# Redesigning a minibinder against a Pseudomonas DNA circulation protein

The target, a DNA circulation protein from the Pseudomonas syringae group (possibly one domain of it): MDVPVADDVIELRDTLSSAIWEASLKADPDHYLALNTLRQALIRHLNAVAASGVRLVDMKVSEPLPALVLAYRRFGDASRSLEIVQRNRLAHPGFVPPGTLKIAQE

The starting binder, 66 residues long: MSEKEKVEKLVEEAKKKLTKKAFKRLLKEMSSDDSSIKIRAGIGIAEIVFNLFPSKDFKDVLKKLE

The predicted pose of the binder on its target:
């Protein structure tokens, strides 16, 4: 299983923390403290997960190319072509059509 | 690709969809007027997060809230 995408973890963090915060504002005082403790723990945990996650950037493909060529140009490592194929669900790894791909930053 | 591998992929996709549904349900329960239900929903959300991204430190925090 691949390392989680950092941006997705950050989105999850924001969604969960906002929901818990809003609920805590309408909770009894004892429950407010418990919910806020939970919220802070979730934020801390998901920040750590995001810091270890992969960051994605957009890469424009202006002409048809094999995924192996794209991997070599981007990473200097053609073996990472499978990562590109799987992440973008490419049907034809030997002929990647023009368009935008989600690609690991590093 | 074997039939076993195809079935395992379908099961994994179904588990991901169920997790998303569980998050949605628990987020709705966070809107409950009952503070005890809010706490249970929050702990449920945290348990799903722990199962997705295990951490010893996070598990210890969850134990304190139970």
């Amino acid at each position: 299983m691949d390392v989680p995408v950092a941006d997705d973890v950050i989105e999850l963090r924001d969604t969960l923390s906002s929901a818990i915060w809003e609920a805590s504002l309408k909770a009894d005082p004892d429950h407010y403290l418990a919910l806020n403790t939970l919220r802070q723990a979730l934020i801390r945990h998901l920040n750590a997960v995001a810091a270890s996650g992969v960051r994605l950037v957009d890469m424009k493909v202006s002409e048809p190319l094999p995924a192996l060529v794209l991997a070599y140009r981007r990473f200097g490592d053609a073996s990472r072509s499978l990562e590109i194929v799987q992440r973008n669900r490419l049907a034809h790894p030997g002929f990647v059509p023009p368009g935008t791909l989600k690609i690991a930053q590093e | 690709m074997s039939e076993k591998e195809k079935v395992e992929k379908l099961v994994e996709e179904a588990k991901k969809k169920l997790t998303k549904k569980a998050f949605k349900r628990l987020l709705k329960e966070m809107s409950s007027d009952d503070s005890s239900i809010k706490i249970r929903a929050g702990i449920g959300i945290a348990e799903i997060v722990f199962n997705l991204f295990p951490s010893k430190d996070f598990k210890d925090v969850l134990k304190k809230l139970e």

The site is mostly helical and greasy. Target residues Leu12, Leu16, Ile20, Leu35, Leu38, Leu42 and Leu46 supply much of its surface, while Lys26, Asp28, His31, Arg44 and His45 offer polar groups. The binder meets it with three helices and a loop. All structures and binding outcomes here come from computer prediction, not from measurement.

Each variant makes replacements in the binder and is compared with the best design so far, initially the starting one.

1. F23A+F53M+F58D+L62V replaces three binder phenylalanines: Phe23 against target Leu12 and Leu16, Phe53 against target Pro4, Leu46 and Val49, and Phe58 against target Ala41, Leu42 and His45. Binder Leu62 only grazes target Leu38. With these replacements, the binder is predicted to bind far less tightly. No reliable bound structure emerges. Losing three rings while putting a charge beside target Leu42 is a plausible cause.

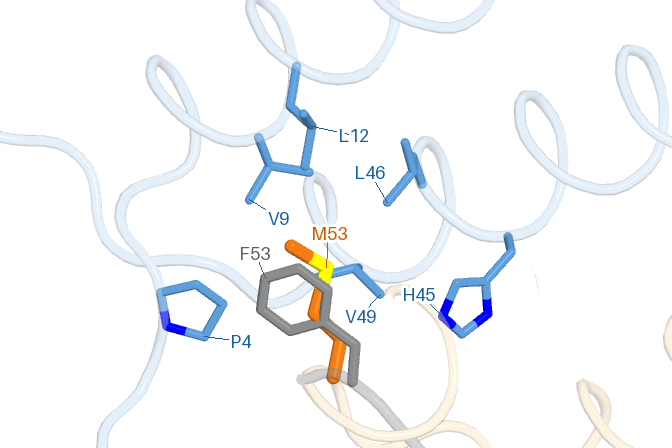
F53M near target Pro4, His45, Leu46 and Val49, with the old side chain gray, the new one orange and target residues blue. In every panel, a dashed line is a polar contact in that particular model; the text goes by what most predictions agree on, which may be fewer bonds.

2. L27A+S35H+I39H+P54L alters binder Ser35, which hydrogen-bonds to the backbone of target Asp28, and Ile39, which lies against target His31, Ala34 and Leu35. Binder Leu27 and Pro54 make only glancing contacts. For the modelled complex, this is a strongly affinity-reducing change. The binder's position becomes uncertain, perhaps because two bulky, polar histidines fit this patch poorly.

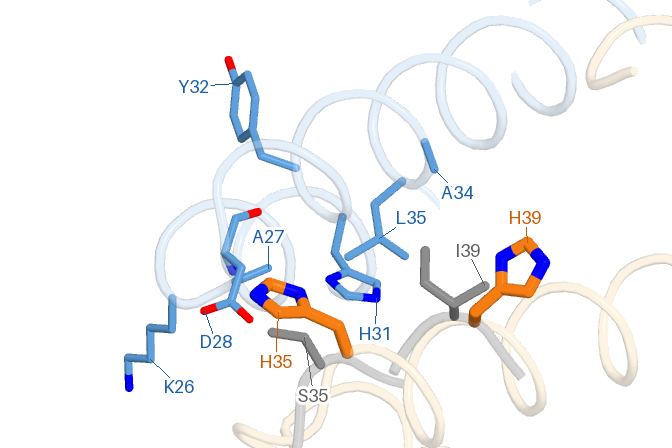
S35H and I39H overlaid on the earlier pose, near target Asp28, His31 and Leu35.

3. M30L+S35T changes binder Met30, which rests on target Ile20 and Ala23, and again the hydrogen-bonding Ser35. The variant behaves as a severely compromised binder in prediction, with no dependable docking. Both replacements look mild, but threonine's extra methyl group may crowd the target loop around Asp28.

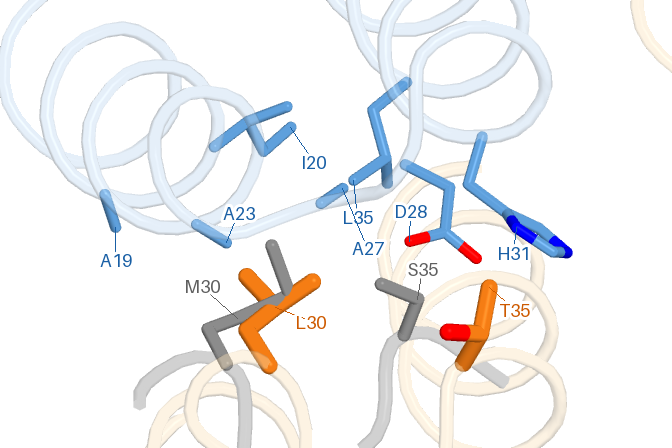
M30L and S35T near target Ile20, Ala23, Asp28 and His31.

4. M30F+A46G puts a ring where binder Met30 meets target Ile20 and Ala23, and trims Ala46, which brushes target Leu38 and Leu42. Modelled binding is much weaker, and the complex is poorly defined. The ring may be too large, or glycine may loosen the binder's second helix.

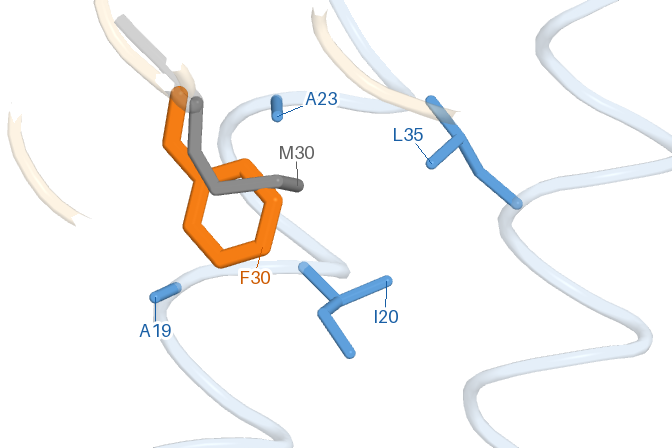
M30F overlaid on the earlier pose, near target Ala19, Ile20 and Ala23.

5. F23H+M30L+S36I+S55W changes binder Phe23 and Met30, both on the target helix running from Leu12 to Ala23. Binder Ser36 and Ser55 just reach target His31 and His45, respectively. The set is predicted to reduce affinity sharply and leaves no credible pose. A polar histidine facing two target leucines is one suspect, and the extra bulk at the former serines is another.

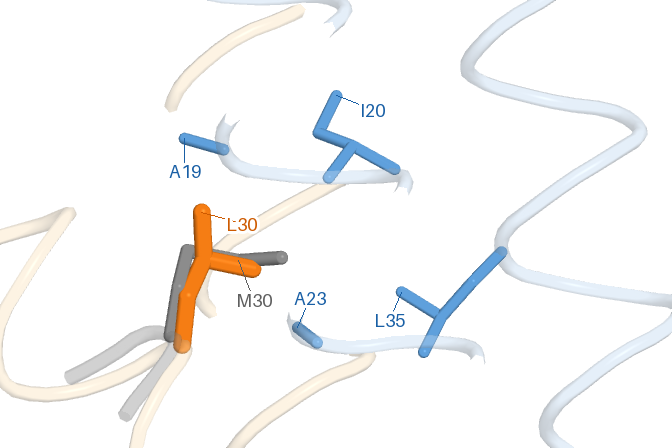
M30L near target Ala19, Ile20, Ala23 and Leu35.

6. K16D+F58M reverses the charge of binder Lys16, which has no lasting target contact, and replaces Phe58 over target Ala41, Leu42 and His45. The variant is modelled as a far poorer binder with no settled position. Methionine may fill the space less well, or aspartate, a poor helix former, may weaken the first helix.

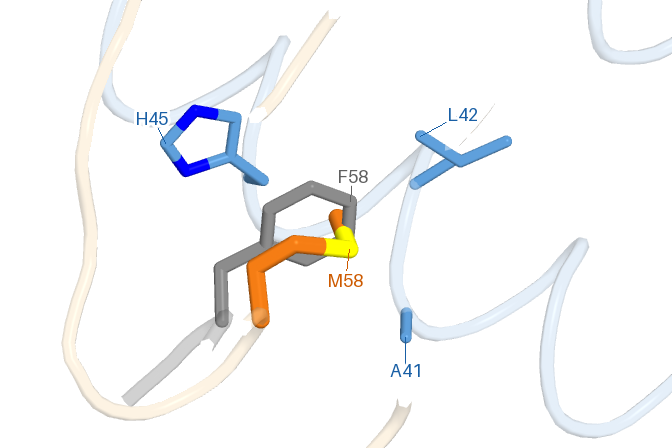
F58M beside target Ala41, Leu42 and His45.

7. F23T+L27A+V61L+L62E combines four replacements. Binder Phe23 covers target Leu12 and Leu16, Val61 sits on target Ala41, and Leu27 and Leu62 touch the target lightly. With these changes, the binder is expected to bind much less tightly, and it cannot be placed with confidence. Three replacements remove greasy surface, which could cost both target contact and the binder's own packing.

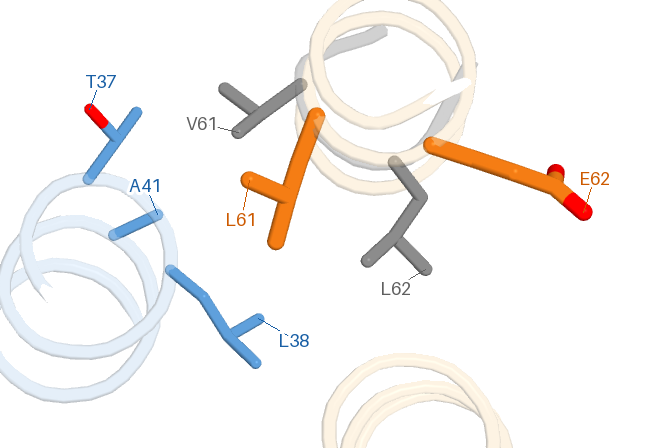
V61L and L62E near target Thr37, Leu38 and Ala41.

8. M30V+V49L shortens binder Met30, on target Ile20 and Ala23, and lengthens Val49, on target Leu42 and Leu46. The computed effect is a large loss of affinity, without a trustworthy structure. Both positions stay hydrophobic, so shape is the likelier problem: valine may fall short, or leucine may overfill its space.

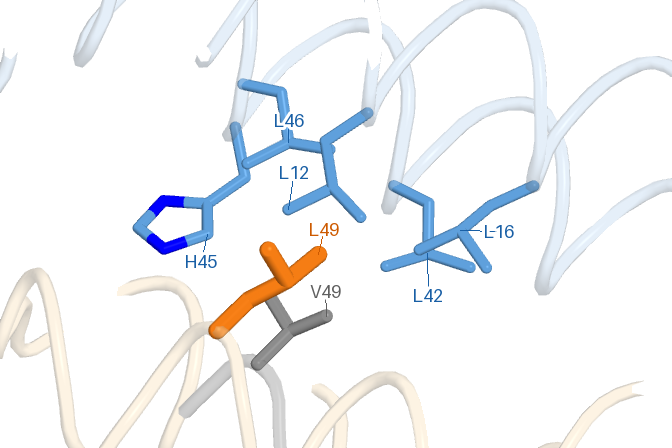
V49L overlaid on the earlier pose, near target Leu42 and Leu46.

9. F53Y+L65E adds a hydroxyl to binder Phe53, beside target Pro4, Leu46 and Val49, and puts an acid in place of Leu65, which covers target Ala34, Thr37 and Leu38. The variant is predicted to be a compromised binder, though the drop is smaller than the earlier ones. Its pose is also unreliable. A charge on that largely nonpolar patch seems the more disruptive replacement.

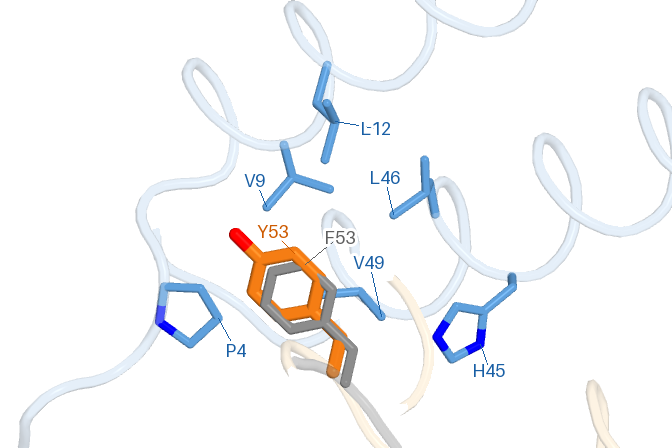
F53Y near target Pro4, His45, Leu46 and Val49.

10. F23Y+P54I modifies binder Phe23, against target Leu12 and Leu16, and the loop residue Pro54, which skims target His45. The binder appears in prediction to bind far less tightly and finds no clear placement. The hydroxyl may lack a partner among the leucines, or the loop may need proline's stiffness.

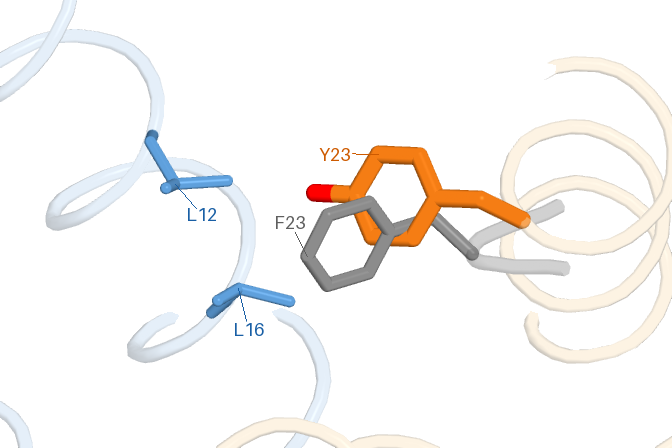
F23Y beside target Leu12 and Leu16.

11. K38R+A46N changes binder Lys38, which lies along target Ala23, Lys26 and Leu35, and Ala46, at the edge of target Leu38 and Leu42. The pair strongly reduces predicted affinity and leaves the docking unresolved. Arginine keeps a positive charge near target Lys26, while asparagine brings a polar group toward two leucines, which may be the greater cost.

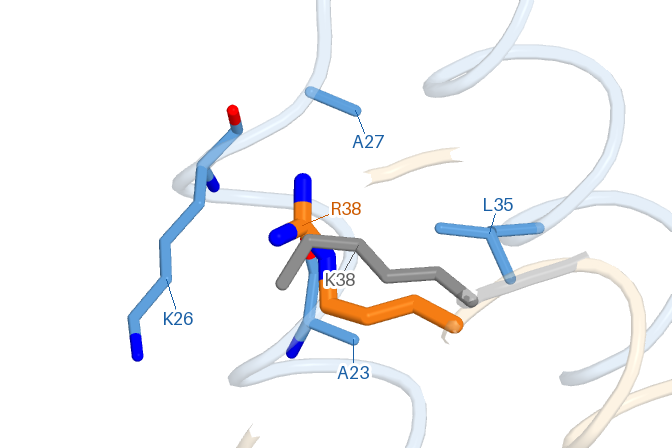
K38R near target Ala23, Lys26 and Leu35.

12. M30P+F58Y replaces binder Met30, on target Ile20 and Ala23, and Phe58, on target Ala41, Leu42 and His45. In the prediction, the variant behaves as a badly compromised binder with no convincing pose. Proline cannot donate a backbone hydrogen bond and may distort the end of the first helix.

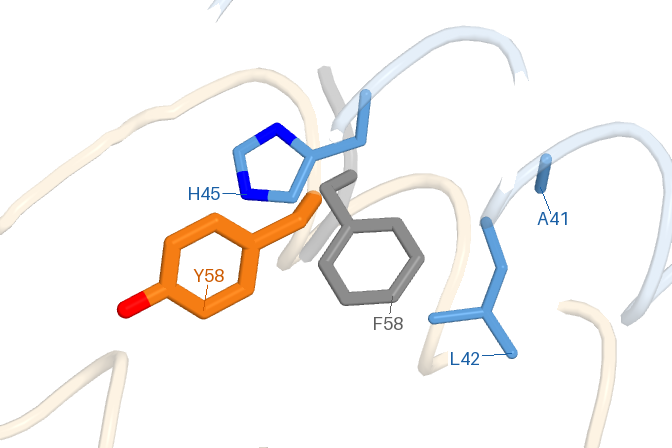
F58Y overlaid on the earlier pose, near target Ala41, Leu42 and His45.

13. K16V+P54L changes two peripheral binder residues: Lys16 makes no steady target contact, and Pro54 only brushes target His45. With this pair, computed binding is much weaker and the pose is uncertain. Direct contacts do not explain this, although all three variants that replace Pro54 fare badly, suggesting that it shapes the loop.

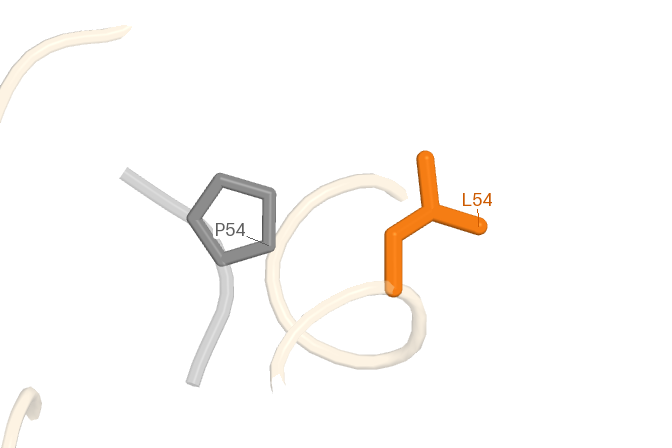
P54L overlaid on the earlier pose, with no target residue close enough to draw.

14. M30V+A46Y shrinks binder Met30, over target Ile20 and Ala23, and enlarges Ala46, near target Leu38 and Leu42. For the modelled complex, this is a heavily affinity-reducing change that gives no dependable structure. Tyrosine may not fit where alanine sat, though M30V, shared with variant 8, could also be responsible.

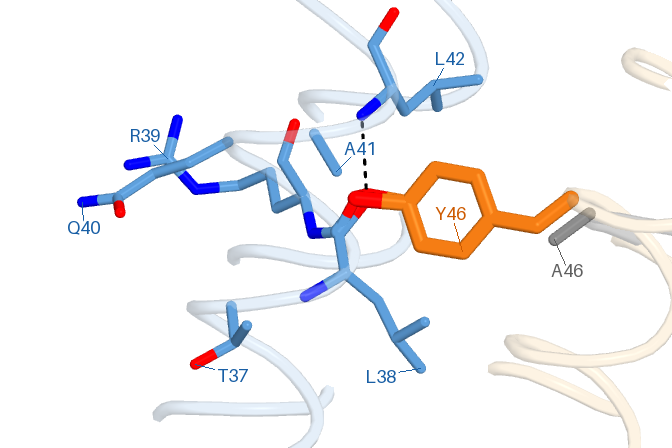
A46Y near target Leu38, Ala41 and Leu42.

15. K38I+F53Y replaces binder Lys38, along target Ala23, Lys26 and Leu35, and Phe53, on target Pro4, Leu46 and Val49. The variant is predicted to be an improved binder and becomes the best design so far. Binder Ile38 keeps the same neighbors, while Tyr53 retains a backbone hydrogen bond to target His45 and now also leans on that residue. Target Lys26 gains a salt bridge to binder Asp33 and hydrogen bonds to the backbone of binder Ser31 and Ser32. Meanwhile, binder Ser35 loses its packing against target His31, and Ile39 leaves target Ala34. Removing a nearby positive charge may let target Lys26 settle in, though neither replacement is tested alone. Tyrosine's presence here also points to L65E as the trouble in variant 9.

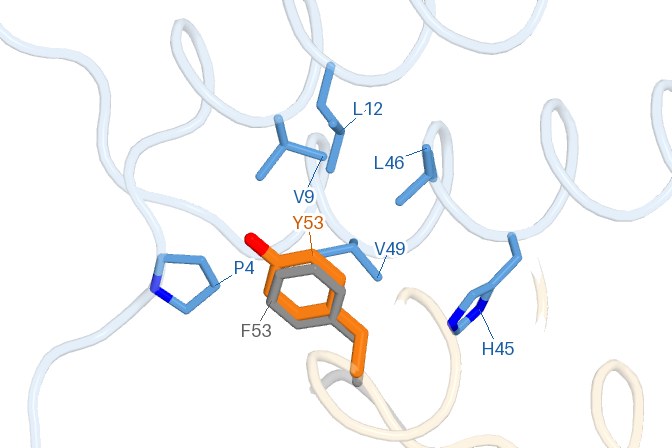
F53Y among target Pro4, His45, Leu46 and Val49.

16. I39V+G42I+Y53I+F58Q builds on variant 15. Binder Ile39 contacts target His31 and Leu35, Gly42 grazes target Leu35 and Leu38, and Tyr53 and Phe58 both touch target His45 and neighboring leucines. With these replacements, the binder is expected to bind far less tightly, and its placement becomes unreliable. Isoleucine may be too big for glycine's space, and glutamine is probably a poor partner for target Leu42.

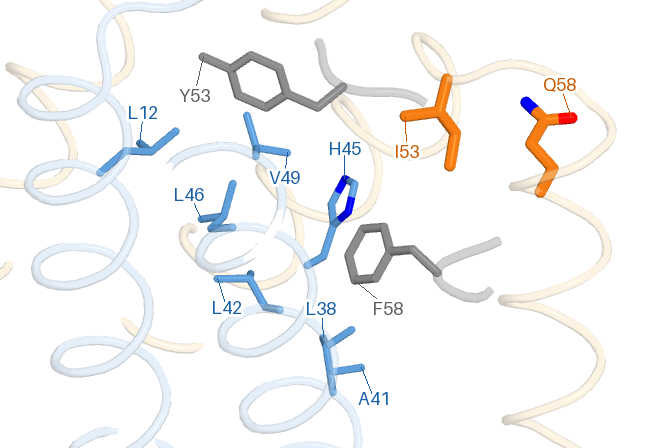
Y53I and F58Q overlaid on the earlier pose, near target Leu42, His45 and Leu46.

17. S35N+I43L changes binder Ser35, which now hydrogen-bonds to target His31 as well as the Asp28 backbone, and Ile43, in slight contact with target Leu38. Predicted affinity falls steeply, with no well-defined complex. Histidine, threonine and asparagine at position 35 have each appeared only in much poorer variants, suggesting that serine's small size matters, although each came with other replacements.

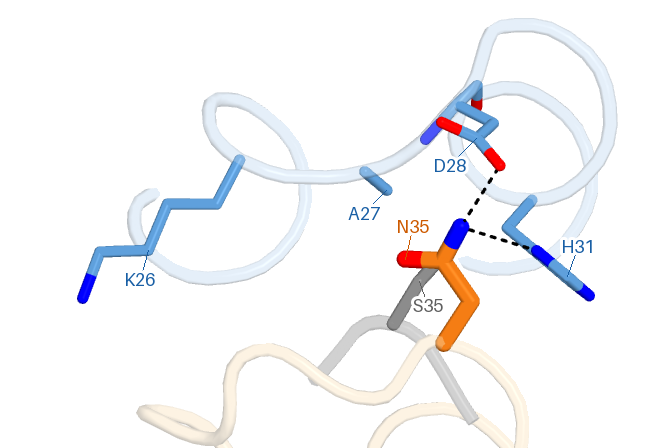
S35N near target Lys26, Ala27, Asp28 and His31.

18. F23I+M30L+S31E+F58L replaces binder Phe23 on target Leu12 and Leu16, Met30 on target Ile20 and Ala23, and Phe58 on target Ala41, Leu42 and His45. It also changes Ser31, whose backbone bonds to target Lys26. The variant behaves as an improved binder in prediction, and all four replacements are carried forward. Binder Leu30 adds target Ala19, and Glu31 keeps the backbone bond. Binder Ile23 only grazes its two leucines, and Leu58 keeps just target Leu42. Elsewhere, binder Ala46 settles against target Leu42, Ser55 meets target His45, and Asp57 forms a salt bridge with target Arg44. Smaller hydrophobic side chains may let the binder sit closer, though no single replacement can take the credit. M30L now looks less likely to explain variants 3 and 5.

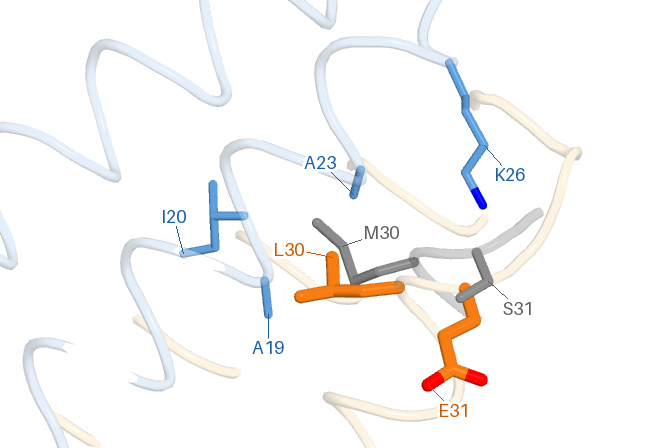
M30L and S31E near target Ala19, Ile20, Ala23 and Lys26.

19. I45L+E66Q changes binder Ile45, against target Leu16, and the terminal Glu66, which has no persistent target contact. With this pair, the binder is predicted to bind more tightly, and both replacements are kept. Binder Leu45 still rests on target Leu16 and Gln66 stays free, so the contacts do not explain the gain. Leucine's greater preference for helices may contribute.

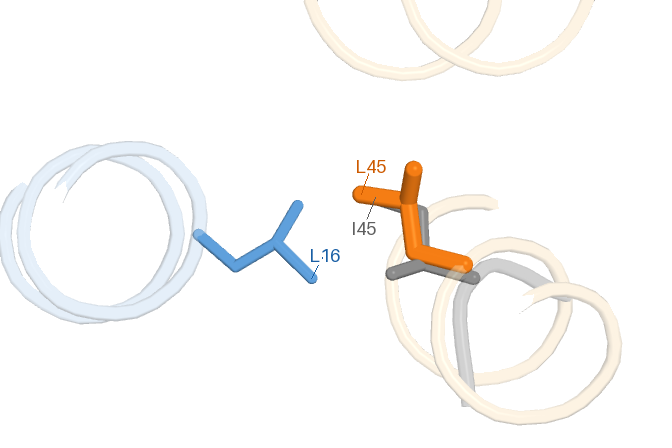
I45L beside target Leu16.

The best design overall is variant 19, which carries F23I+M30L+S31E+K38I+I45L+F53Y+F58L+E66Q. It is predicted to bind far better than the starting design, and its interface is modelled with confidence.

Its sequence: MSEKEKVEKLVEEAKKKLTKKAIKRLLKELESDDSSIIIRAGIGLAEIVFNLYPSKDLKDVLKKLQ

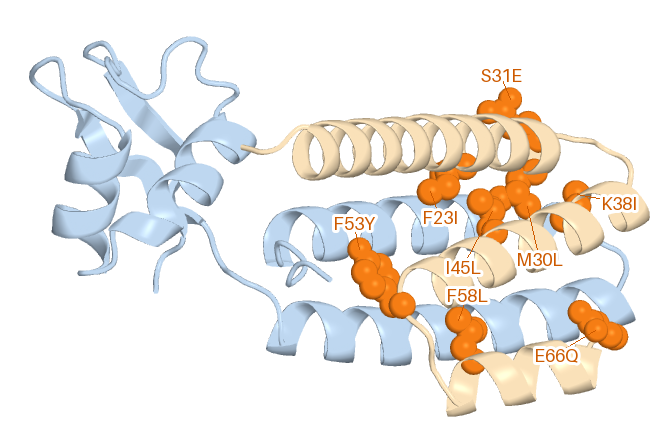
The whole final complex, with the target pale blue, the binder pale orange and side chains that differ from the start as orange spheres.

The predictions favor a continuous hydrophobic face built mostly from medium-sized side chains. Binder Leu27, Leu30 and Leu45 cover the target helix from Thr15 to Ala23, and Ile38 and Ile39 meet target Leu35. Binder Ala46, Val49, Leu58, Val61 and Leu65 follow the target helix from Ala34 to Leu46. An aromatic ring suits binder position 53, beside target Pro4 and His45, whereas positions 23 and 58 can do without one.

Polar contacts are favored at the edges. Binder Asp33 and the backbone at positions 31 and 32 hold target Lys26, the small Ser35 bonds to target Asp28 and His31, and Asp57 pairs with target Arg44.

Because every variant combines replacements, the cautions are inferences. The predictions argue against polar or charged side chains at binder positions 23, 39, 46, 58 and 65, extra bulk at 35, 42 and 46, a positive charge at 38, and the loss of Pro54.